The target is PqqD from Lysobacter, a peptide chaperone in pyrroloquinoline quinone biosynthesis. Its binding site here is a surface of strands and loops where nonpolar side chains lie among charged ones.

Target sequence: MATLTPSSVLRLASGVRLCRDVVRGQWVLLAPERVIELDDIAYEVLARLDGQGDINSLVALLSRDFQADPSQISDDVMELLDVLHGKQLLCK

Starting binder, a helical miniprotein of 75 residues: SPVEEWERKVDEYYEEIVDENGEIDRDKVREMLEKVSIDFAKAFYLYGSFEKGLLDEEVAEELYEMIEEYEEENR

Here is the predicted structure of the unmutated complex.
């Protein structure tokens, strides 16, 4: 059973993309036959997924960009990514 | 691939629904909504409106409203 660790490297799964719904004024993940609405934090996390850096480096980027304590961000980021990975919207 | 198949199906519906003036055929939209899931319809709206840029914003809003009305009627 595959689980995420801080050293996991993630990217959006095939056919999944970030999309701006200009009419509704919101970010979404657009996938075949699925739409997931994103809050601002989720968008900022997903916008930094490049398939190269691990989750530790992602947390460091977010901590720097938002001037937040990495320990306060880390749990929220892991929870978000775990949910999306479980929905098959992310892949290793 | 499943992604390419989904995209082709979406493109076929847009060819049927959107006229040469960029307006939507409301009867054709209703016919589509009877054949597809609401999740498909919402993804269809986003794909055509913002990924492909097929609809002006006002037409995209009209399509979204039709989908929402359909969902409410079939709750």

The target's strands supply nonpolar C19, V28, L30 and V35 and charged R17, D21 and R34, while its loops add G15, V22, V23, R24, P32 and E33. The binder meets them mainly with helix 3, assisted by helices 1 and 4.

All structures are computed rather than measured, as is every verdict on whether a mutation strengthens, weakens or maintains binding. Mutations are always in the binder, and each variant is compared with the parent sequence, the best design up to that point.

Problem: What does F40N, in helix 3, do to the starting design?

Solution: The calculation favors it, and this variant becomes the parent sequence. Like phenylalanine, N40 rests against target E33, but their backbones now share a hydrogen bond. Binder A43 also reaches target R34, and binder L46 reaches target C19. The smaller side chain may let the helix settle differently in this sequence.

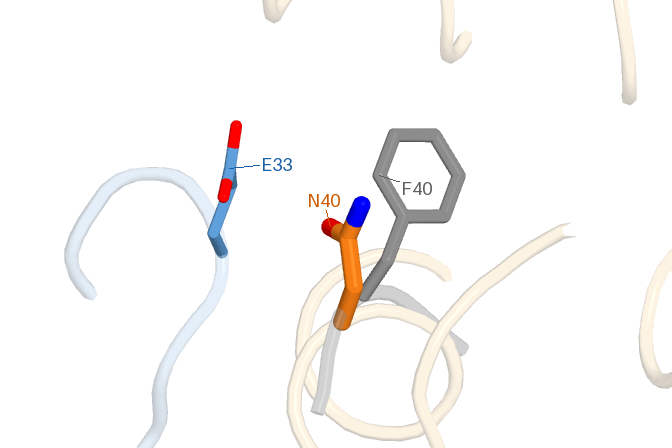
F40N beside target E33, with the old side chain gray, the new one orange and the target blue. Throughout, dashed lines are the polar contacts of just the one model drawn; a bond that most other predictions lack is treated as absent in the text.

Problem: How do Y47E and E51V in helix 3 fare with Y64W in helix 4?

Solution: The combination is disfavored. Position 47 stays against target L30, but V51 gives up the salt bridge to target R17, and W64 touches target R24 without tyrosine's hydrogen bond. Binder E7 also loses its bridge to R17, and the new contacts of binder N40 and L46 disappear. Lost polar pairings may explain the decline, though no single mutation can be blamed.

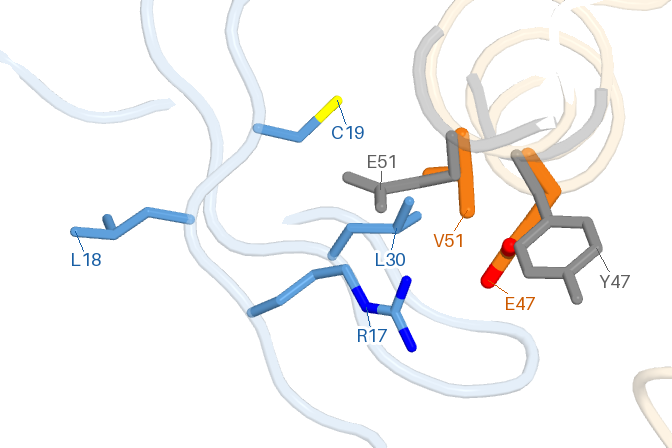
E51V and Y47E with target R17, C19 and L30.

Problem: What happens when P2R, in helix 1, accompanies Y47E and Y64W?

Solution: This variant is strongly disfavored. R2 only grazes target P32 and E33, and W64 again lacks the hydrogen bond to target R24. Binder E47 and K9 gain salt bridges to target R17 and E33, respectively. These apparently fail to offset the losses, which include the binder's E7 bridge, its N40 backbone bond and its V3 contact with target G15.

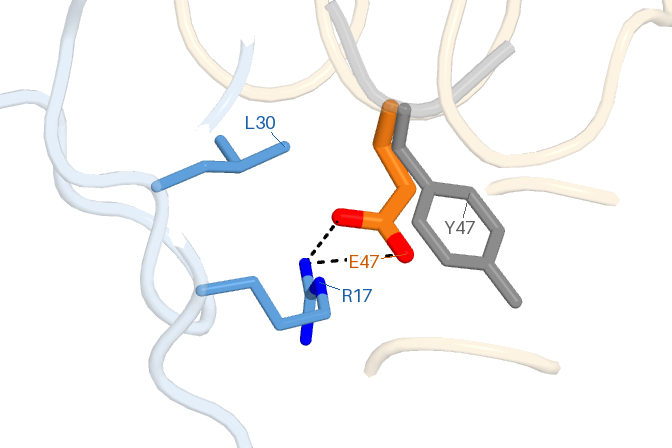
Y47E with target R17 and L30.

Problem: How does helix 3 respond to N40F, L46Y and E51D?

Solution: Predicted binding falls sharply. F40 loses the backbone bond to target E33, Y46 loses leucine's contact with target C19, and binder Y45 no longer lies against target D21. D51 keeps the bridge to target R17 and adds contact with L30. The bulkier tyrosine may disturb the fit, but its effect is not isolated.

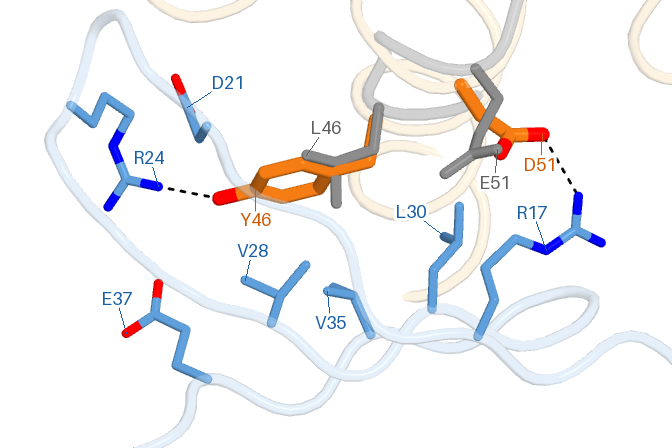
L46Y and E51D among target R17, D21, V28, L30 and V35.

Problem: What does P2R do alone?

Solution: The calculation has no real preference, so the parent sequence stays. Neither proline nor arginine holds a lasting contact with the target. This suggests that the earlier decline with P2R owed more to its companions or to the combination.

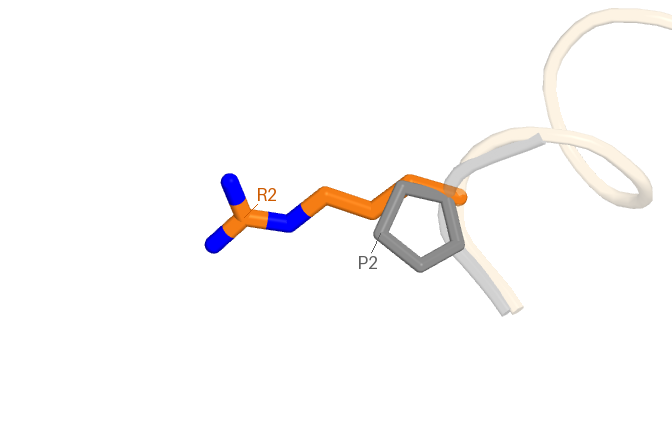
P2R, with no target residue near enough to show.

Problem: What is the effect of E7G in helix 1?

Solution: It is heavily disfavored. E7 forms a salt bridge with target R17 in the parent sequence, whereas the glycine variant cannot be placed reliably on the target. Glycine both removes the charge and tends to destabilize helices, and either could contribute.

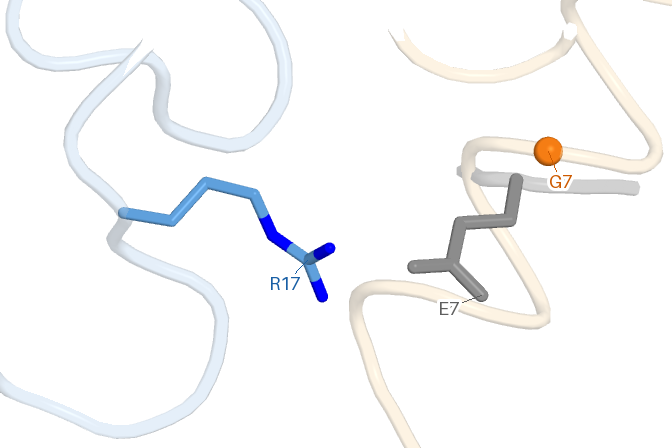
E7G beside target R17.

Problem: What follows from D39N and F50L in helix 3, with E61D in helix 4?

Solution: The calculation strongly disfavors the set and finds no dependable binding arrangement. In the parent sequence, F50 covers target C19, D21, V22 and V23, E61 leans on target V23, and D39 skims target E33 and R34. Losing the broad aromatic surface is a plausible cause, although the other mutations may share responsibility.

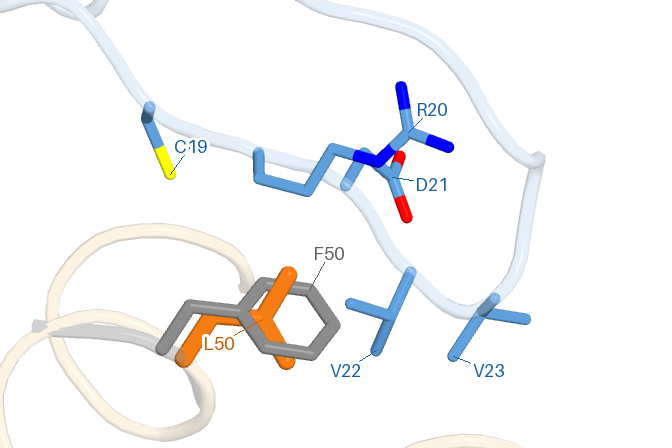
F50L with the target stretch from C19 to V23.

Problem: How does a variant with W6F in helix 1, F50W and E68D in helix 4 compare?

Solution: It too is disfavored by a wide margin, and its position on the target is uncertain. The original W6 sits against target P32 and E33, while E68 has no stable partner. A smaller ring at 6 or a larger one at 50 may spoil the fit, so retaining aromatic character seems to be no guarantee.

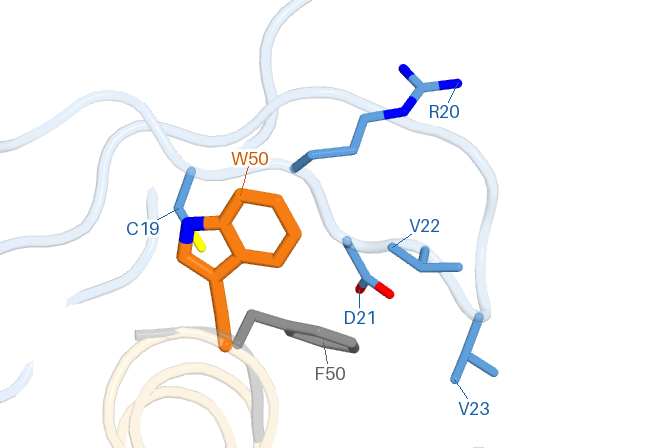
F50W with target C19, R20, D21, V22 and V23.

Problem: What does the charge reversal E61K do in helix 4?

Solution: Predicted binding is essentially unchanged, and the parent sequence is retained. Both side chains touch target V23. Valine has no charge to pair with, so the contact probably uses the hydrocarbon stretch that glutamate and lysine share.

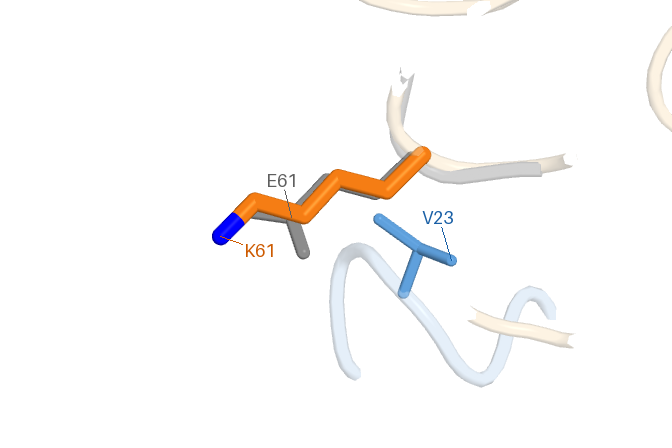
E61K beside target V23.

Problem: What results from combining N40F, Y47E and E61K?

Solution: This variant is favored and becomes the parent sequence. E47 keeps tyrosine's contact with target L30 and adds a salt bridge to target R17, while K61 stays on target V23. F40 still touches target E33, without the backbone bond. Binder V3 leaves target G15, E7 loses its bridge to R17, and E51 lies less snugly against that arginine. The new bridge is a likely benefit, though this variant alone cannot establish that.

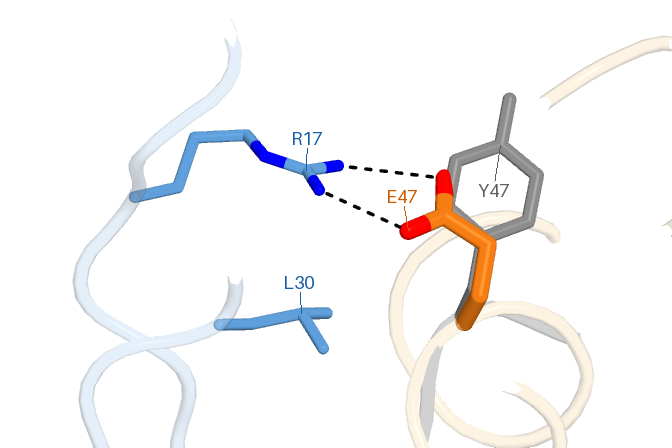
Y47E alongside target R17 and L30.

Problem: How do W6M in helix 1 and F40K and A43L in helix 3 affect the new parent sequence?

Solution: Together they are strongly disfavored. M6 only brushes target P32 and E33, where tryptophan made fuller contact. K40 forms a salt bridge with E33, L43 trades target R34 for V35, and binder L46 loses target C19. The added charge pair seemingly cannot make up for the missing rings and altered packing.

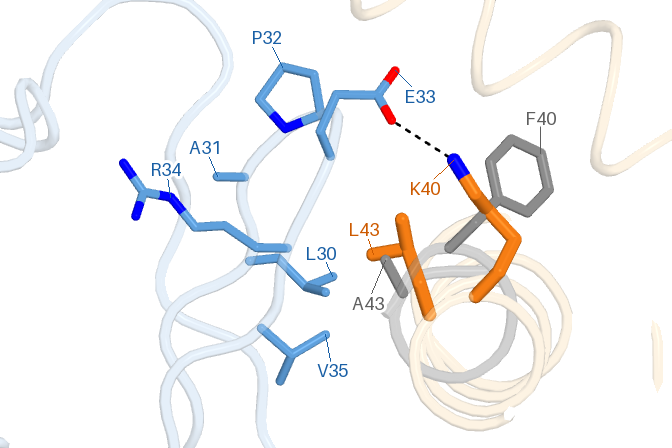
A43L and F40K with the target stretch from L30 to V35.

Problem: What comes of F40Y, L46V and F50R, all in helix 3?

Solution: Computed binding drops steeply. Y40 remains on target E33, but V46 reaches only target L30, whereas leucine also met C19, D21, V28 and V35. R50 exchanges phenylalanine's broad contact for a hydrogen bond to the backbone of target R20. Reduced nonpolar coverage probably outweighs that bond and a new bridge from binder K9 to target E33.

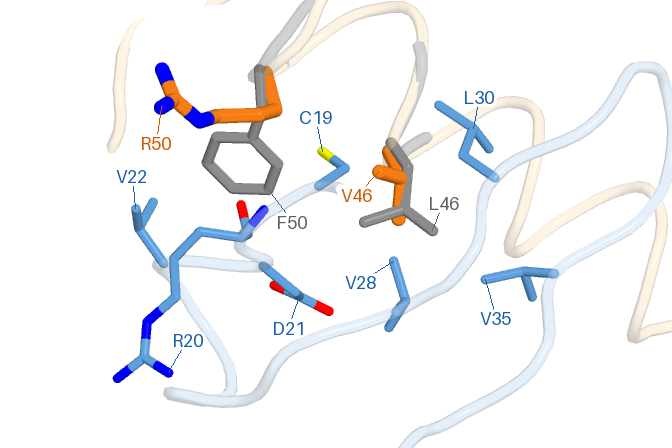
L46V and F50R among target C19, R20, D21, V28, L30 and V35.

Problem: What does lengthening a helix 3 side chain by D39E do?

Solution: It is neither favored nor disfavored, and is not kept. Aspartate hardly reaches target E33 and R34, while glutamate rests against R34 without forming a salt bridge. Binder K9 gains a bridge to target E33. Additional contacts evidently need not improve predicted binding.

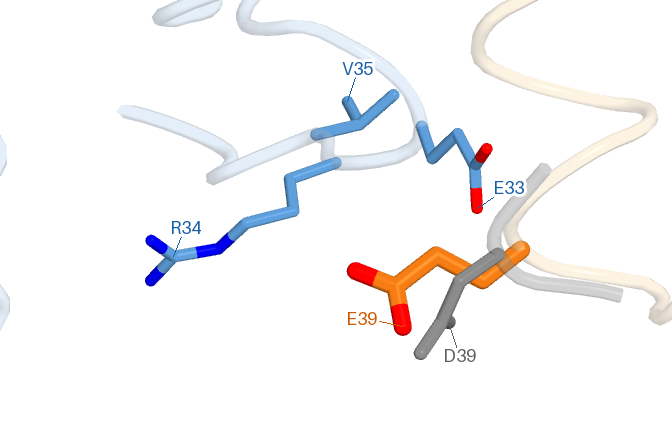
D39E near target E33, R34 and V35.

Problem: How do the helix 3 mutations D39R, K42R and L46N fare?

Solution: They come out about level with the parent sequence, which stays. R39 lies against target R34, and position 42 goes from grazing target V35 to sitting near the like charge of target R24. N46 retains only target L30 from leucine's wide patch. The contacts do not explain why this is tolerated, but leucine is apparently replaceable in this setting.

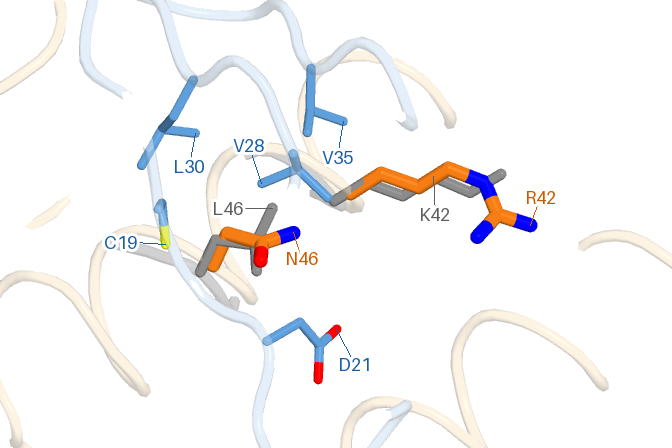
L46N and K42R with target C19, D21, V28, L30 and V35.

Problem: What is the consequence of V59A in helix 4?

Solution: The calculation is indifferent, and the mutation is not carried forward. Neither residue engages the target steadily, so trimming this side chain presumably leaves the interface alone.

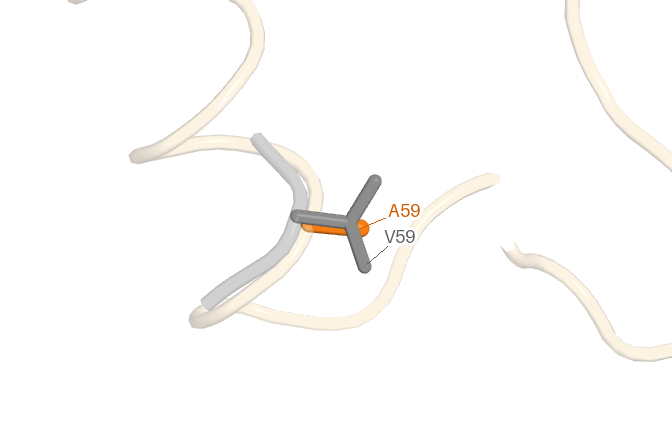
V59A, with no target residue within drawing distance.

Problem: What happens when E47Y restores the original residue in helix 3?

Solution: The reversal is strongly disfavored. Glutamate bridges to target R17 and lies against L30, while tyrosine scarcely meets either. Binder V3, E7 and E51 recover their earlier contacts, and binder A43 loses target R34. This single mutation isolates the value of E47 in this parent sequence, probably because its carboxylate suits the arginine while its hydrocarbon stem suits the leucine.

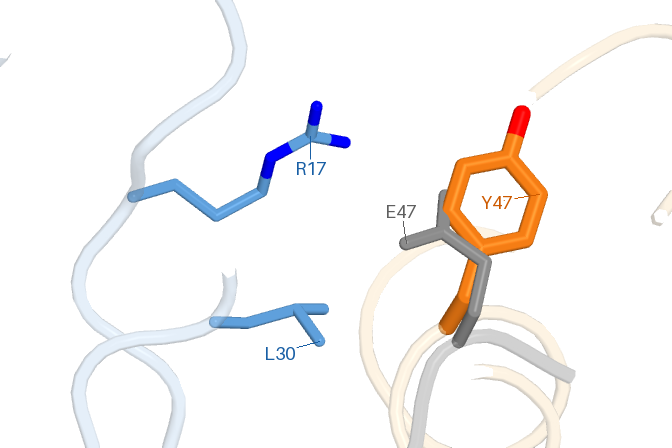
E47Y with target R17 and L30.

Problem: What does E51V, in helix 3, do on its own?

Solution: The calculation favors it, and it joins the parent sequence. E51 had a salt bridge to target R17 and contact with L30, whereas V51 only lightly touches target R17, C19 and L30. Binder V3 regains target G15. The contacts do not fully explain the gain, but with E47 already paired to R17, a second nearby carboxylate may cost more in repulsion and lost hydration than it returns. The earlier, disfavored variant with E51V also carried Y64W and lacked the E47 bridge.

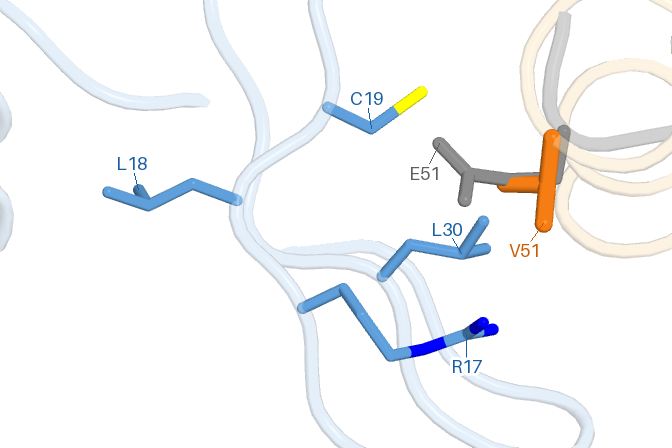
E51V with target R17, L18, C19 and L30.

The best design overall carries Y47E, E51V and E61K, with position 40 back at phenylalanine. It is strongly favored over the start, and its interface is predicted with confidence.

Final sequence: SPVEEWERKVDEYYEEIVDENGEIDRDKVREMLEKVSIDFAKAFYLEGSFVKGLLDEEVAKELYEMIEEYEEENR

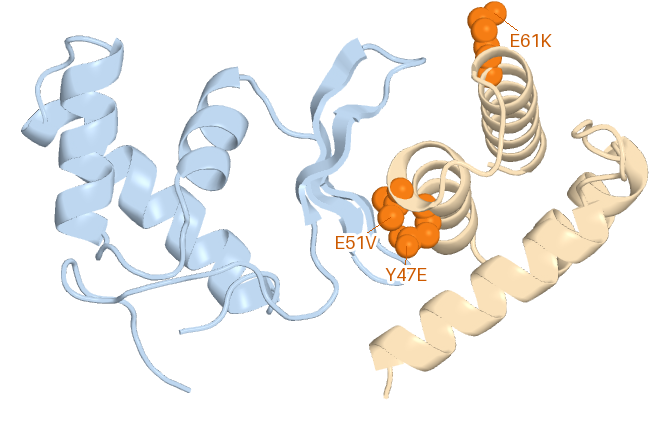
The final complex, with the target pale blue, the binder pale orange and the side chains changed by Y47E, E51V and E61K as orange spheres.

The predictions favor a binder that gives target R17 a well-placed acidic partner. Glutamate at 47 has the clearest support, and once it makes that bridge, valine is preferred to another glutamate at 51. Glycine at 7 is best avoided, although the E7 bridge itself is absent from the best design.

Around this charge pair, the favored design places F50 on target D21, V22 and V23, W6 on target P32 and E33, and a small A43 on target E33 and R34. Binder Y45 and Y64 hydrogen bond to target D21 and R24, respectively. Every variant replacing W6, A43, F50 or Y64 is disfavored, always alongside other mutations, so keeping them is prudent rather than proven necessary. Binder L46 covers the nonpolar patch around target L30 and V35, though one variant tolerates asparagine there. Positions 2, 39, 59 and 61 each accept a substitution with little predicted effect, and both phenylalanine and asparagine at 40 occur in favored variants. In the combinations tried, the predictions discourage giving up aromatic contact, even when a new salt bridge or hydrogen bond appears in return.